The starting design was a 124-residue nanobody modelled against HPr, a small bacterial phosphocarrier protein. It held the target with CDR2, CDR3 and the framework face beside them, with a little help from CDR1.

Target sequence: MIETTVTIREKVGLHARPAADLVQLAAKLPCRITVEAGGKKADAKSILQVMALGIKFGQDLTVRADGEGEAAALEQIVALLGAEQ

Starting nanobody: QVQLVESGGGSVQAGGSLRLSCAASGSTISDYIMAWFRQAPGKGREGVAVIATEINYADAVKGRFTISQDNAKNTLYLQMNSLKPEDTAMYYCAAEKIIYDDGSGYSRSTTPYWGQGTQVTVSS

Structure prediction before any mutation:
Amino acid sequence: MIETTVTIREKVGLHARPAADLVQLAAKLPCRITVEAGGKKADAKSILQVMALGIKFGQDLTVRADGEGEAAALEQIVALLGAEQ
Amino acid sequence: QVQLVESGGGSVQAGGSLRLSCAASGSTISDYIMAWFRQAPGKGREGVAVIATEINYADAVKGRFTISQDNAKNTLYLQMNSLKPEDTAMYYCAAEKIIYDDGSGYSRSTTPYWGQGTQVTVSS
Repeated sequence: MIETTVTIREKVGLHARPAADLVQLAAKLPCRITVEAGGKKADAKSILQVMALGIKFGQDLTVRADGEGEAAALEQIVALLGAEQ
Repeated sequence: QVQLVESGGGSVQAGGSLRLSCAASGSTISDYIMAWFRQAPGKGREGVAVIATEINYADAVKGRFTISQDNAKNTLYLQMNSLKPEDTAMYYCAAEKIIYDDGSGYSRSTTPYWGQGTQVTVSS
């Protein structure tokens, strides 16, 4: 299991479309992806859980990857979350 | 596959309480991630509360709203106390199931099922 923290740069936060993009990527990865902010955890493969985090622009999100290919998975998730819209 | 019907919305003065119900049919909700979302006029749909491995609440409603479900009645609830004008919105019930490939580690979620919504209006 490895983890890192990403500051959300998407101006609308982690809502609707940015949340859908995260979930679509996570669903293709061979390991468990968990995200956490403000003491709330979500399975990154679940759109309802990710949207319910309510993460806003400028907030930190901790990303955890656990399993086969976790390093490559974490790198892909971080690249997605760090991209500005 | 699952159909969701919300009820219990209405108009109430600030400080009041309402209890929303989401009756499910077609499938048992015990197999689903269940959530309440809301959408105020001119704003995006935002999460209110979700039941998954953990129960999470939006910061704006924590301590005032309680999500629960009764699997025997196949119904999801949202108890809303100490209502504020900013809680005014259309409230939606949502359901999602994650499907895992056997032995592969790959997974996908189903497209979420949504109810038609129930209006909550809180006047000052």

Every structure and outcome here reflects a prediction model's reading of the interface, and nothing was measured in a lab. Residues are numbered sequentially along each chain, without an antibody numbering scheme.

The target's Leu48 sat among the binder's Phe37, Ala94, Pro112 and Trp114. Beside them, the binder's Glu96 hydrogen-bonded to HPr's Ser46 and to the backbone of Ile47 and Leu48. CDR2 lay along the target's Lys40 and Lys41, where the binder's Asp59 formed a salt bridge with Lys40, while CDR3 reached HPr's Lys45 and the stretch from Lys28 to Pro30. All substitutions were made in the binder, each step building on the best design so far and being compared with it.

The first step, Tyr57→Asp/Ile98→Leu, was disfavored by the calculation. The backbone of Tyr57 had hydrogen-bonded to the target's Lys40, and Ile98 had rested against its Ser46. The nanobody moved to another pose, in which neither replacement kept a stable contact.

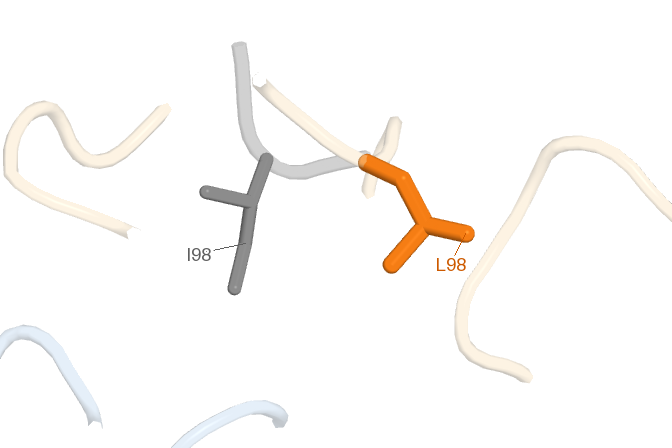
Ile98→Leu, with the old binder laid onto the new pose, the old side chain gray and the new one orange; target residues, blue in close-ups, are too distant to appear here. These views use one predicted model apiece and draw its polar contacts as dashes; a bond that most other predictions lack is treated as absent in the text.

Glu96→Ile/Pro112→Val was strongly disfavored. Glu96 had supplied hydrogen bonds around the target's Ser46, and Pro112 had packed against its Ile47 and Leu48. Isoleucine's side chain cannot make such bonds, which may be why no reliable pose emerged, though losing the proline could also have mattered.

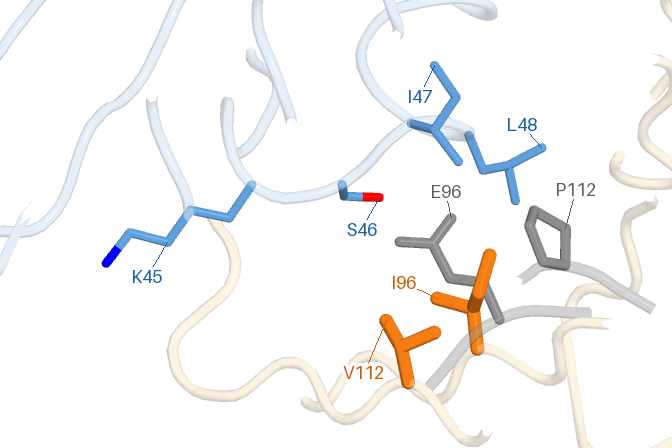
Glu96→Ile/Pro112→Val beside the target's Lys45, Ser46, Ile47 and Leu48.

The calculation disfavored Ile33→Met/Ser107→Asp. Originally, Ile33 leaned on HPr's Gln49 and Ser107 hydrogen-bonded to its Lys45. An aspartate near a lysine might seem promising, but the variant could not be placed with confidence, leaving no evidence of a salt bridge.

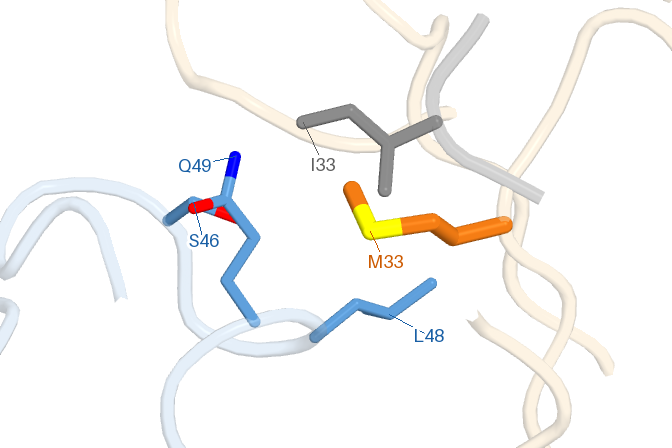
Ile33→Met near the target's Ser46, Leu48 and Gln49.

Next came Asn56→Tyr/Glu96→Gln, disfavored by a wide margin. Asn56 had packed against the target's Lys40 and hydrogen-bonded to the backbone of its Lys41, and the variant had no dependable pose. Tyrosine may have been too bulky there, or neutral glutamine a poor stand-in for a carboxylate facing backbone amides.

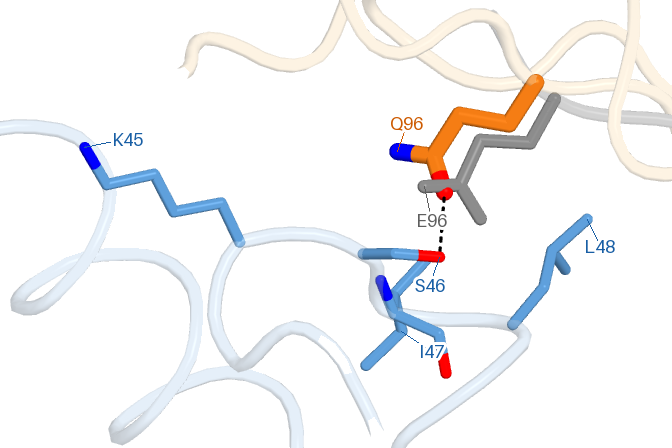
Glu96→Gln with target residues Lys45 to Leu48.

Asn56→Asp/Glu96→Ile was also heavily disfavored. Both original residues had hydrogen-bonded to the target's backbone, and without them the placement was uncertain. Glu96 had now been replaced in three large setbacks, suggesting that it mattered, although it was never changed alone.

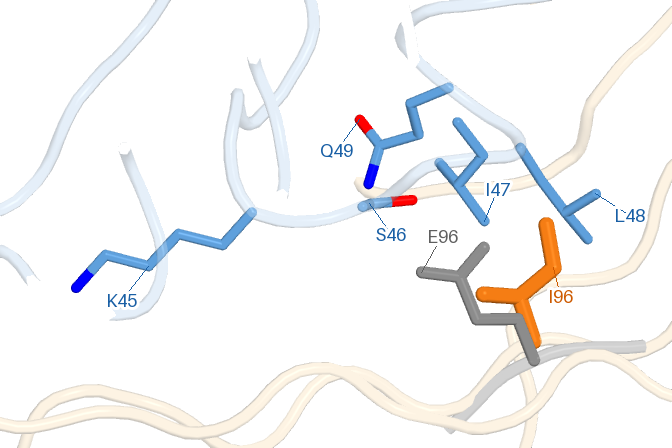
Glu96→Ile, with the variant laid onto the earlier pose beside target residues Lys45 to Gln49.

With Tyr57→Glu/Ser107→Asp, the design was disfavored. The pose changed, and the hydrogen bonds these positions had made to HPr's Lys40 and Lys45 disappeared. Neither new acid paired with those lysines: Glu57 only grazed the target's His15 and Lys56, and Asp107 its Asp43.

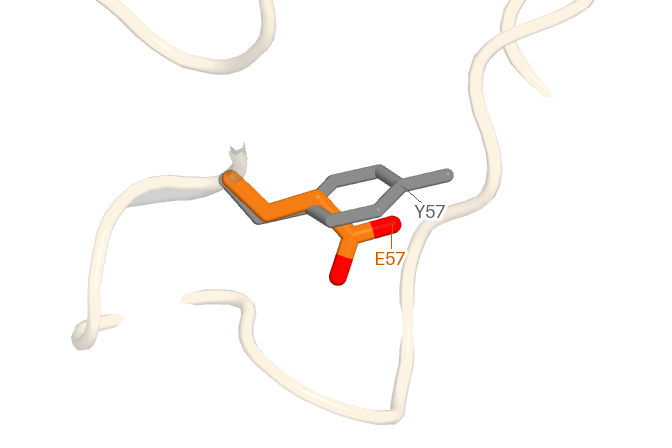
Tyr57→Glu, with the old binder laid onto the new pose and no target residue near enough to draw.

Ala52→Gly/Gly105→Arg was favored by the calculation and became the best design so far. Gly52 only brushed the target's Gln49, where alanine had packed, and Arg105 had no steady partner, giving up glycine's backbone hydrogen bond to HPr's Lys45. The new contacts lay elsewhere. The binder's Thr53 hydrogen-bonded to Gln49 through both backbone and side chain, and its Glu54 bonded to the backbone of the target's Lys41. A smaller, more flexible residue at 52 may have let CDR2 settle closer, but neither substitution was tested separately.

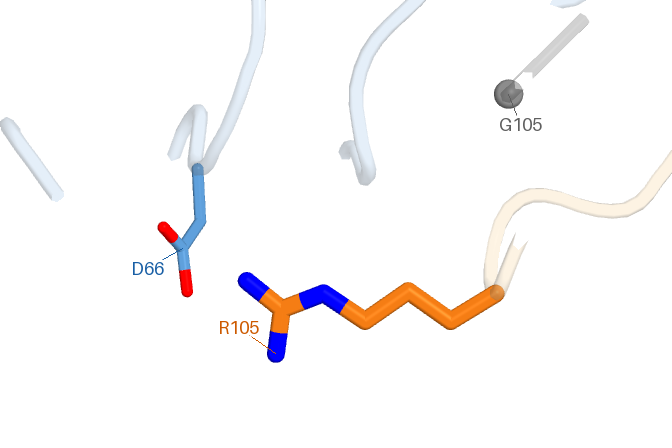
Gly105→Arg, with the old binder laid onto the new pose near the target's Asp66.

On that new background, Glu54→Thr/Arg105→Gly was strongly disfavored. No trustworthy pose remained. Arg105 had lacked a stable contact, whereas Glu54 had bonded to the backbone of HPr's Lys41, so shortening residue 54 is a plausible cause. An effect of glycine on the shape of CDR3 cannot be excluded.

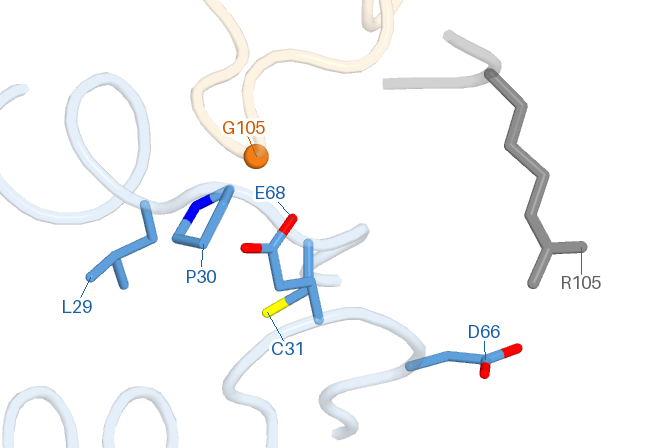
Arg105→Gly, with the variant laid onto the earlier pose near the target's Leu29, Pro30, Cys31, Asp66 and Glu68.

The calculation favored Thr53→Leu/Tyr106→Leu, and both were carried forward alongside Gly52 and Arg105. Leu53 gave up threonine's side-chain hydrogen bond to the target's Gln49 but kept the backbone one, and added packing against HPr's Ala42 and Asp43. Where Tyr106 had rested on the target's Pro30, Leu106 lay against its Lys45 and made a backbone hydrogen bond to it. Leucine can cover the nonpolar parts of charged residues, which may have helped at either site. In this design, Arg105 also packed against HPr's Arg32.

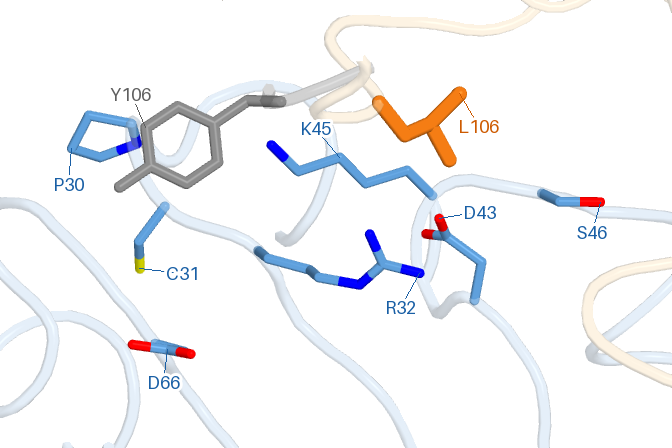
Tyr106→Leu among target residues including Pro30, Arg32, Asp43 and Lys45.

Val50→Asp/Tyr57→Trp was sharply disfavored. Val50 had sat against the target's Ala52, which aspartate hardly reached, and Trp57 lost the backbone hydrogen bond to HPr's Lys40. The binder's Glu54 hydrogen bond and Asp59 salt bridge went too. A charge at a nonpolar contact, a larger ring, or both may have loosened CDR2.

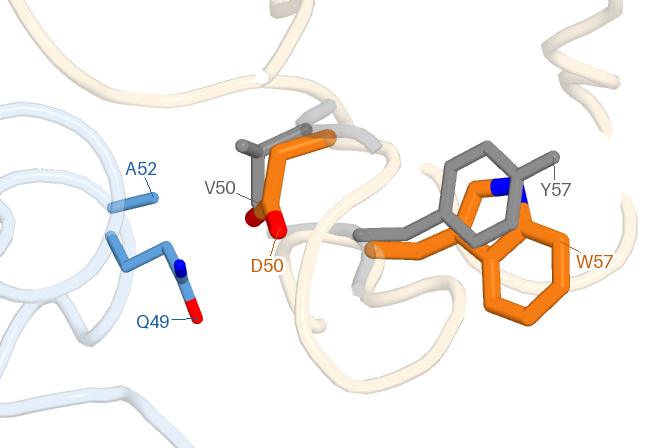
Val50→Asp/Tyr57→Trp with the target's Gln49 and Ala52.

The following step, Tyr57→Gln/Arg105→Gln, was strongly disfavored as well. The hydrogen bond to the target's Lys40 and the packing against its Arg32 gave way to glancing contacts, Gln57 with HPr's Lys56 and Gln105 with Lys40. Although Tyr57 had bonded through its backbone, its ring may have helped position that backbone.

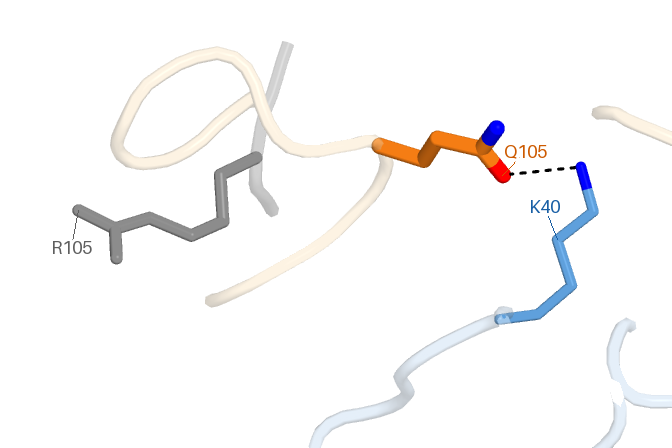
Arg105→Gln, with the old binder laid onto the new pose near the target's Lys40.

Glu96→Val/Leu106→Tyr was disfavored by a large margin. It replaced the carboxylate that bonded to target residues Ser46 to Leu48 and the leucine that met Lys45, and no convincing pose was found. Tyrosine at 106 had been compatible with a defined pose earlier, so suspicion fell mainly on the loss of Glu96.

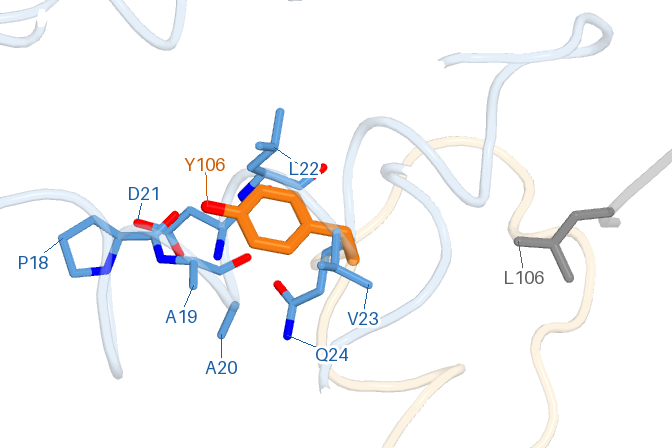
Leu106→Tyr, with the variant laid onto the earlier pose and target residues Pro18 to Gln24 drawn.

For Ile33→Leu/Tyr57→Phe, the calculation again disfavored the variant. Leu33 still packed against HPr's Gln49 and now reached its Leu48, while Phe57 retained the backbone hydrogen bond to the target's Lys40. The contacts did not explain this result.

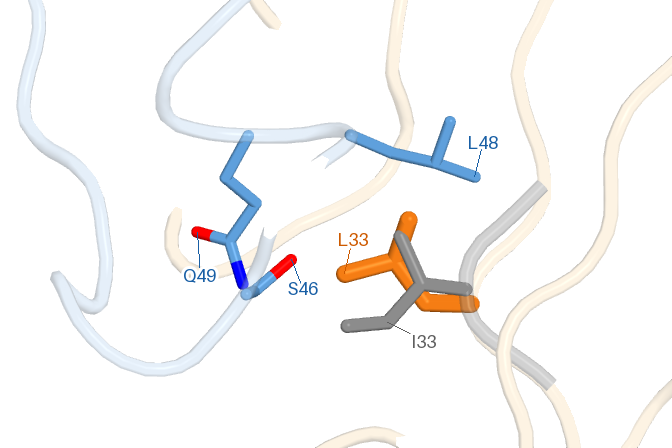
Ile33→Leu beside the target's Ser46, Leu48 and Gln49.

Ile33→Leu/Val50→Thr was heavily disfavored. Leu33 made the same contacts as in the previous step, but Thr50 only skimmed the target's Leu48 and Ala52. Threonine is about the size of valine, with a hydroxyl in place of a methyl, so the larger setback hinted that position 50 preferred a nonpolar side chain.

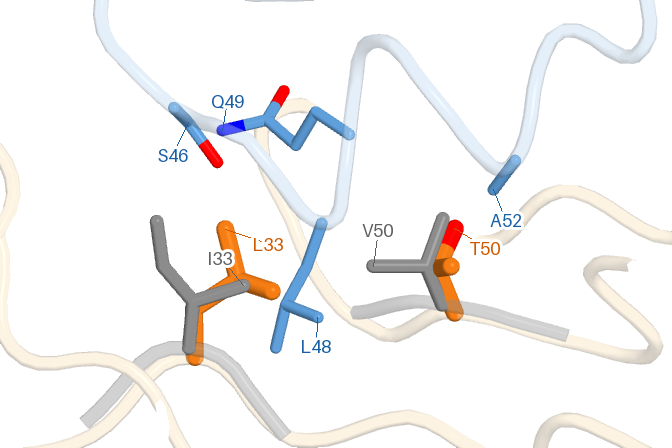
Ile33→Leu/Val50→Thr with the target's Ser46, Leu48, Gln49 and Ala52.

The calculation strongly disfavored Tyr57→Asp/Arg105→Glu. The nanobody sat differently, and neither acid found a lasting contact to replace those with HPr's Lys40 and Arg32. Once more, adding negative charge near positive target residues did not produce the pairing one might have expected.

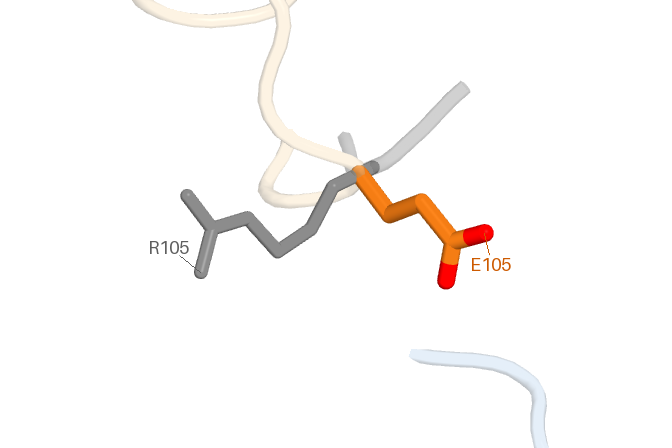
Arg105→Glu, with the old binder laid onto the new pose and no target residue within drawing range.

Ile33→Thr/Asn56→Asp was disfavored. Thr33 stayed against the target's Gln49 and added a hydrogen bond to it. Asp56 still lay against HPr's Lys40 but lost the bond to the Lys41 backbone, perhaps because aspartate lacks asparagine's hydrogen-bond donor. The binder's Glu54 also traded its bond to that backbone for a salt bridge with Lys41. The new interactions apparently did not make up for the old.

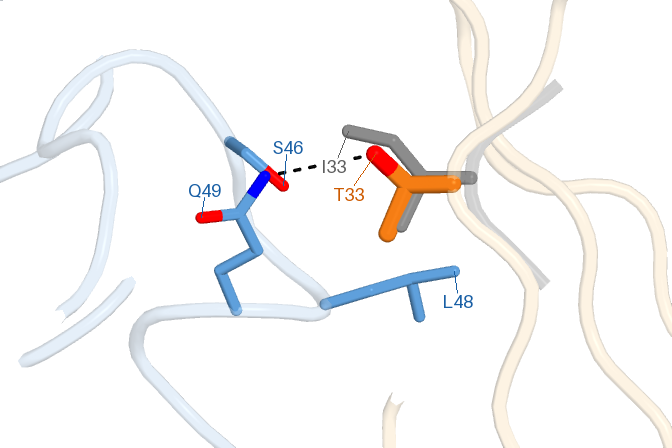
Ile33→Thr next to the target's Ser46, Leu48 and Gln49.

Leu53→Asp/Glu54→Lys was strongly disfavored by the calculation. Leu53 had covered the target's Ala42 and Asp43, and Glu54 had both packed against and bonded to its Lys41. Keeping that arrangement would have put acid beside acid and lysine beside lysine, so repulsion may explain why the variant had no reliable pose.

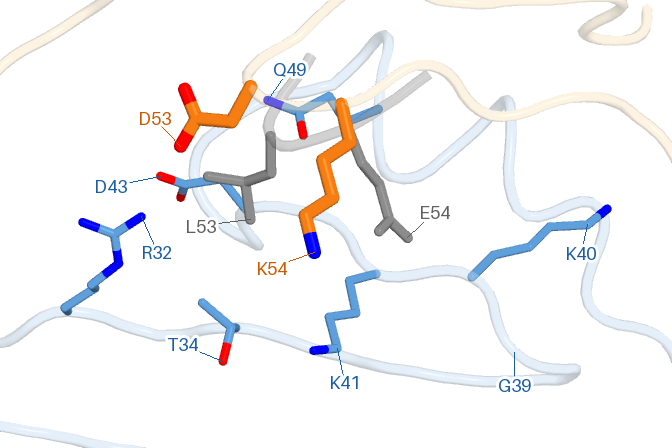
Leu53→Asp/Glu54→Lys, with the variant laid onto the earlier pose near target residues including Lys40, Lys41, Asp43 and Gln49.

The best design overall carried Ala52→Gly/Thr53→Leu/Gly105→Arg/Tyr106→Leu. The calculation strongly favored it over the start, and its predicted interface was moderately confident.

Final nanobody: QVQLVESGGGSVQAGGSLRLSCAASGSTISDYIMAWFRQAPGKGREGVAVIGLEINYADAVKGRFTISQDNAKNTLYLQMNSLKPEDTAMYYCAAEKIIYDDGSRLSRSTTPYWGQGTQVTVSS

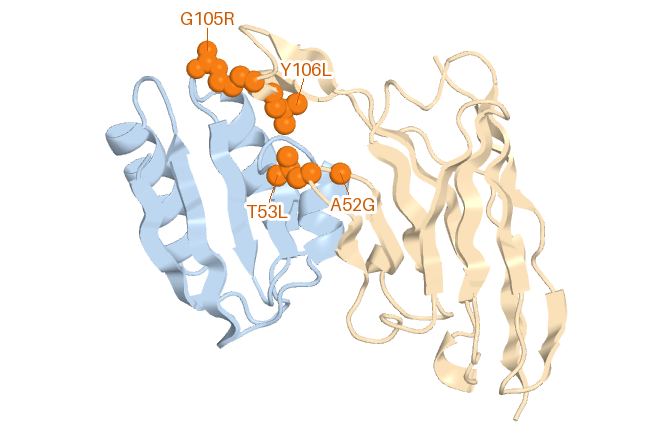
The whole final complex, with the target pale blue, the binder pale orange and the side chains that differ from the start as orange spheres.

For this face of HPr, the predictions favor a nonpolar cradle around the target's Leu48, formed here by the binder's Phe37, Ala94, Pro112 and Trp114, with Val50 against the target's Ala52 and Ile33 against its Gln49. They also favor glutamate at binder position 96, bonded to HPr's Ser46 and the backbone that follows it. Every variant that replaced Glu96 or made position 50 polar was strongly disfavored, although substitutions always came in pairs, so individual preferences remain inferences.

In CDR2, the favored arrangement combines a small Gly52 and a nonpolar Leu53 with Glu54 and Asn56 bonded to the backbone of the target's Lys41, and Tyr57 and Asp59 holding its Lys40. Of the replacements at 57, only phenylalanine kept the backbone bond, and even that variant fell short. In CDR3, the predictions favor Arg105 and Leu106 lying against HPr's Arg32 and Lys45. They argue against placing like charges together, sacrificing hydrogen bonds to the target's backbone, or adding acids simply because a target lysine or arginine is nearby.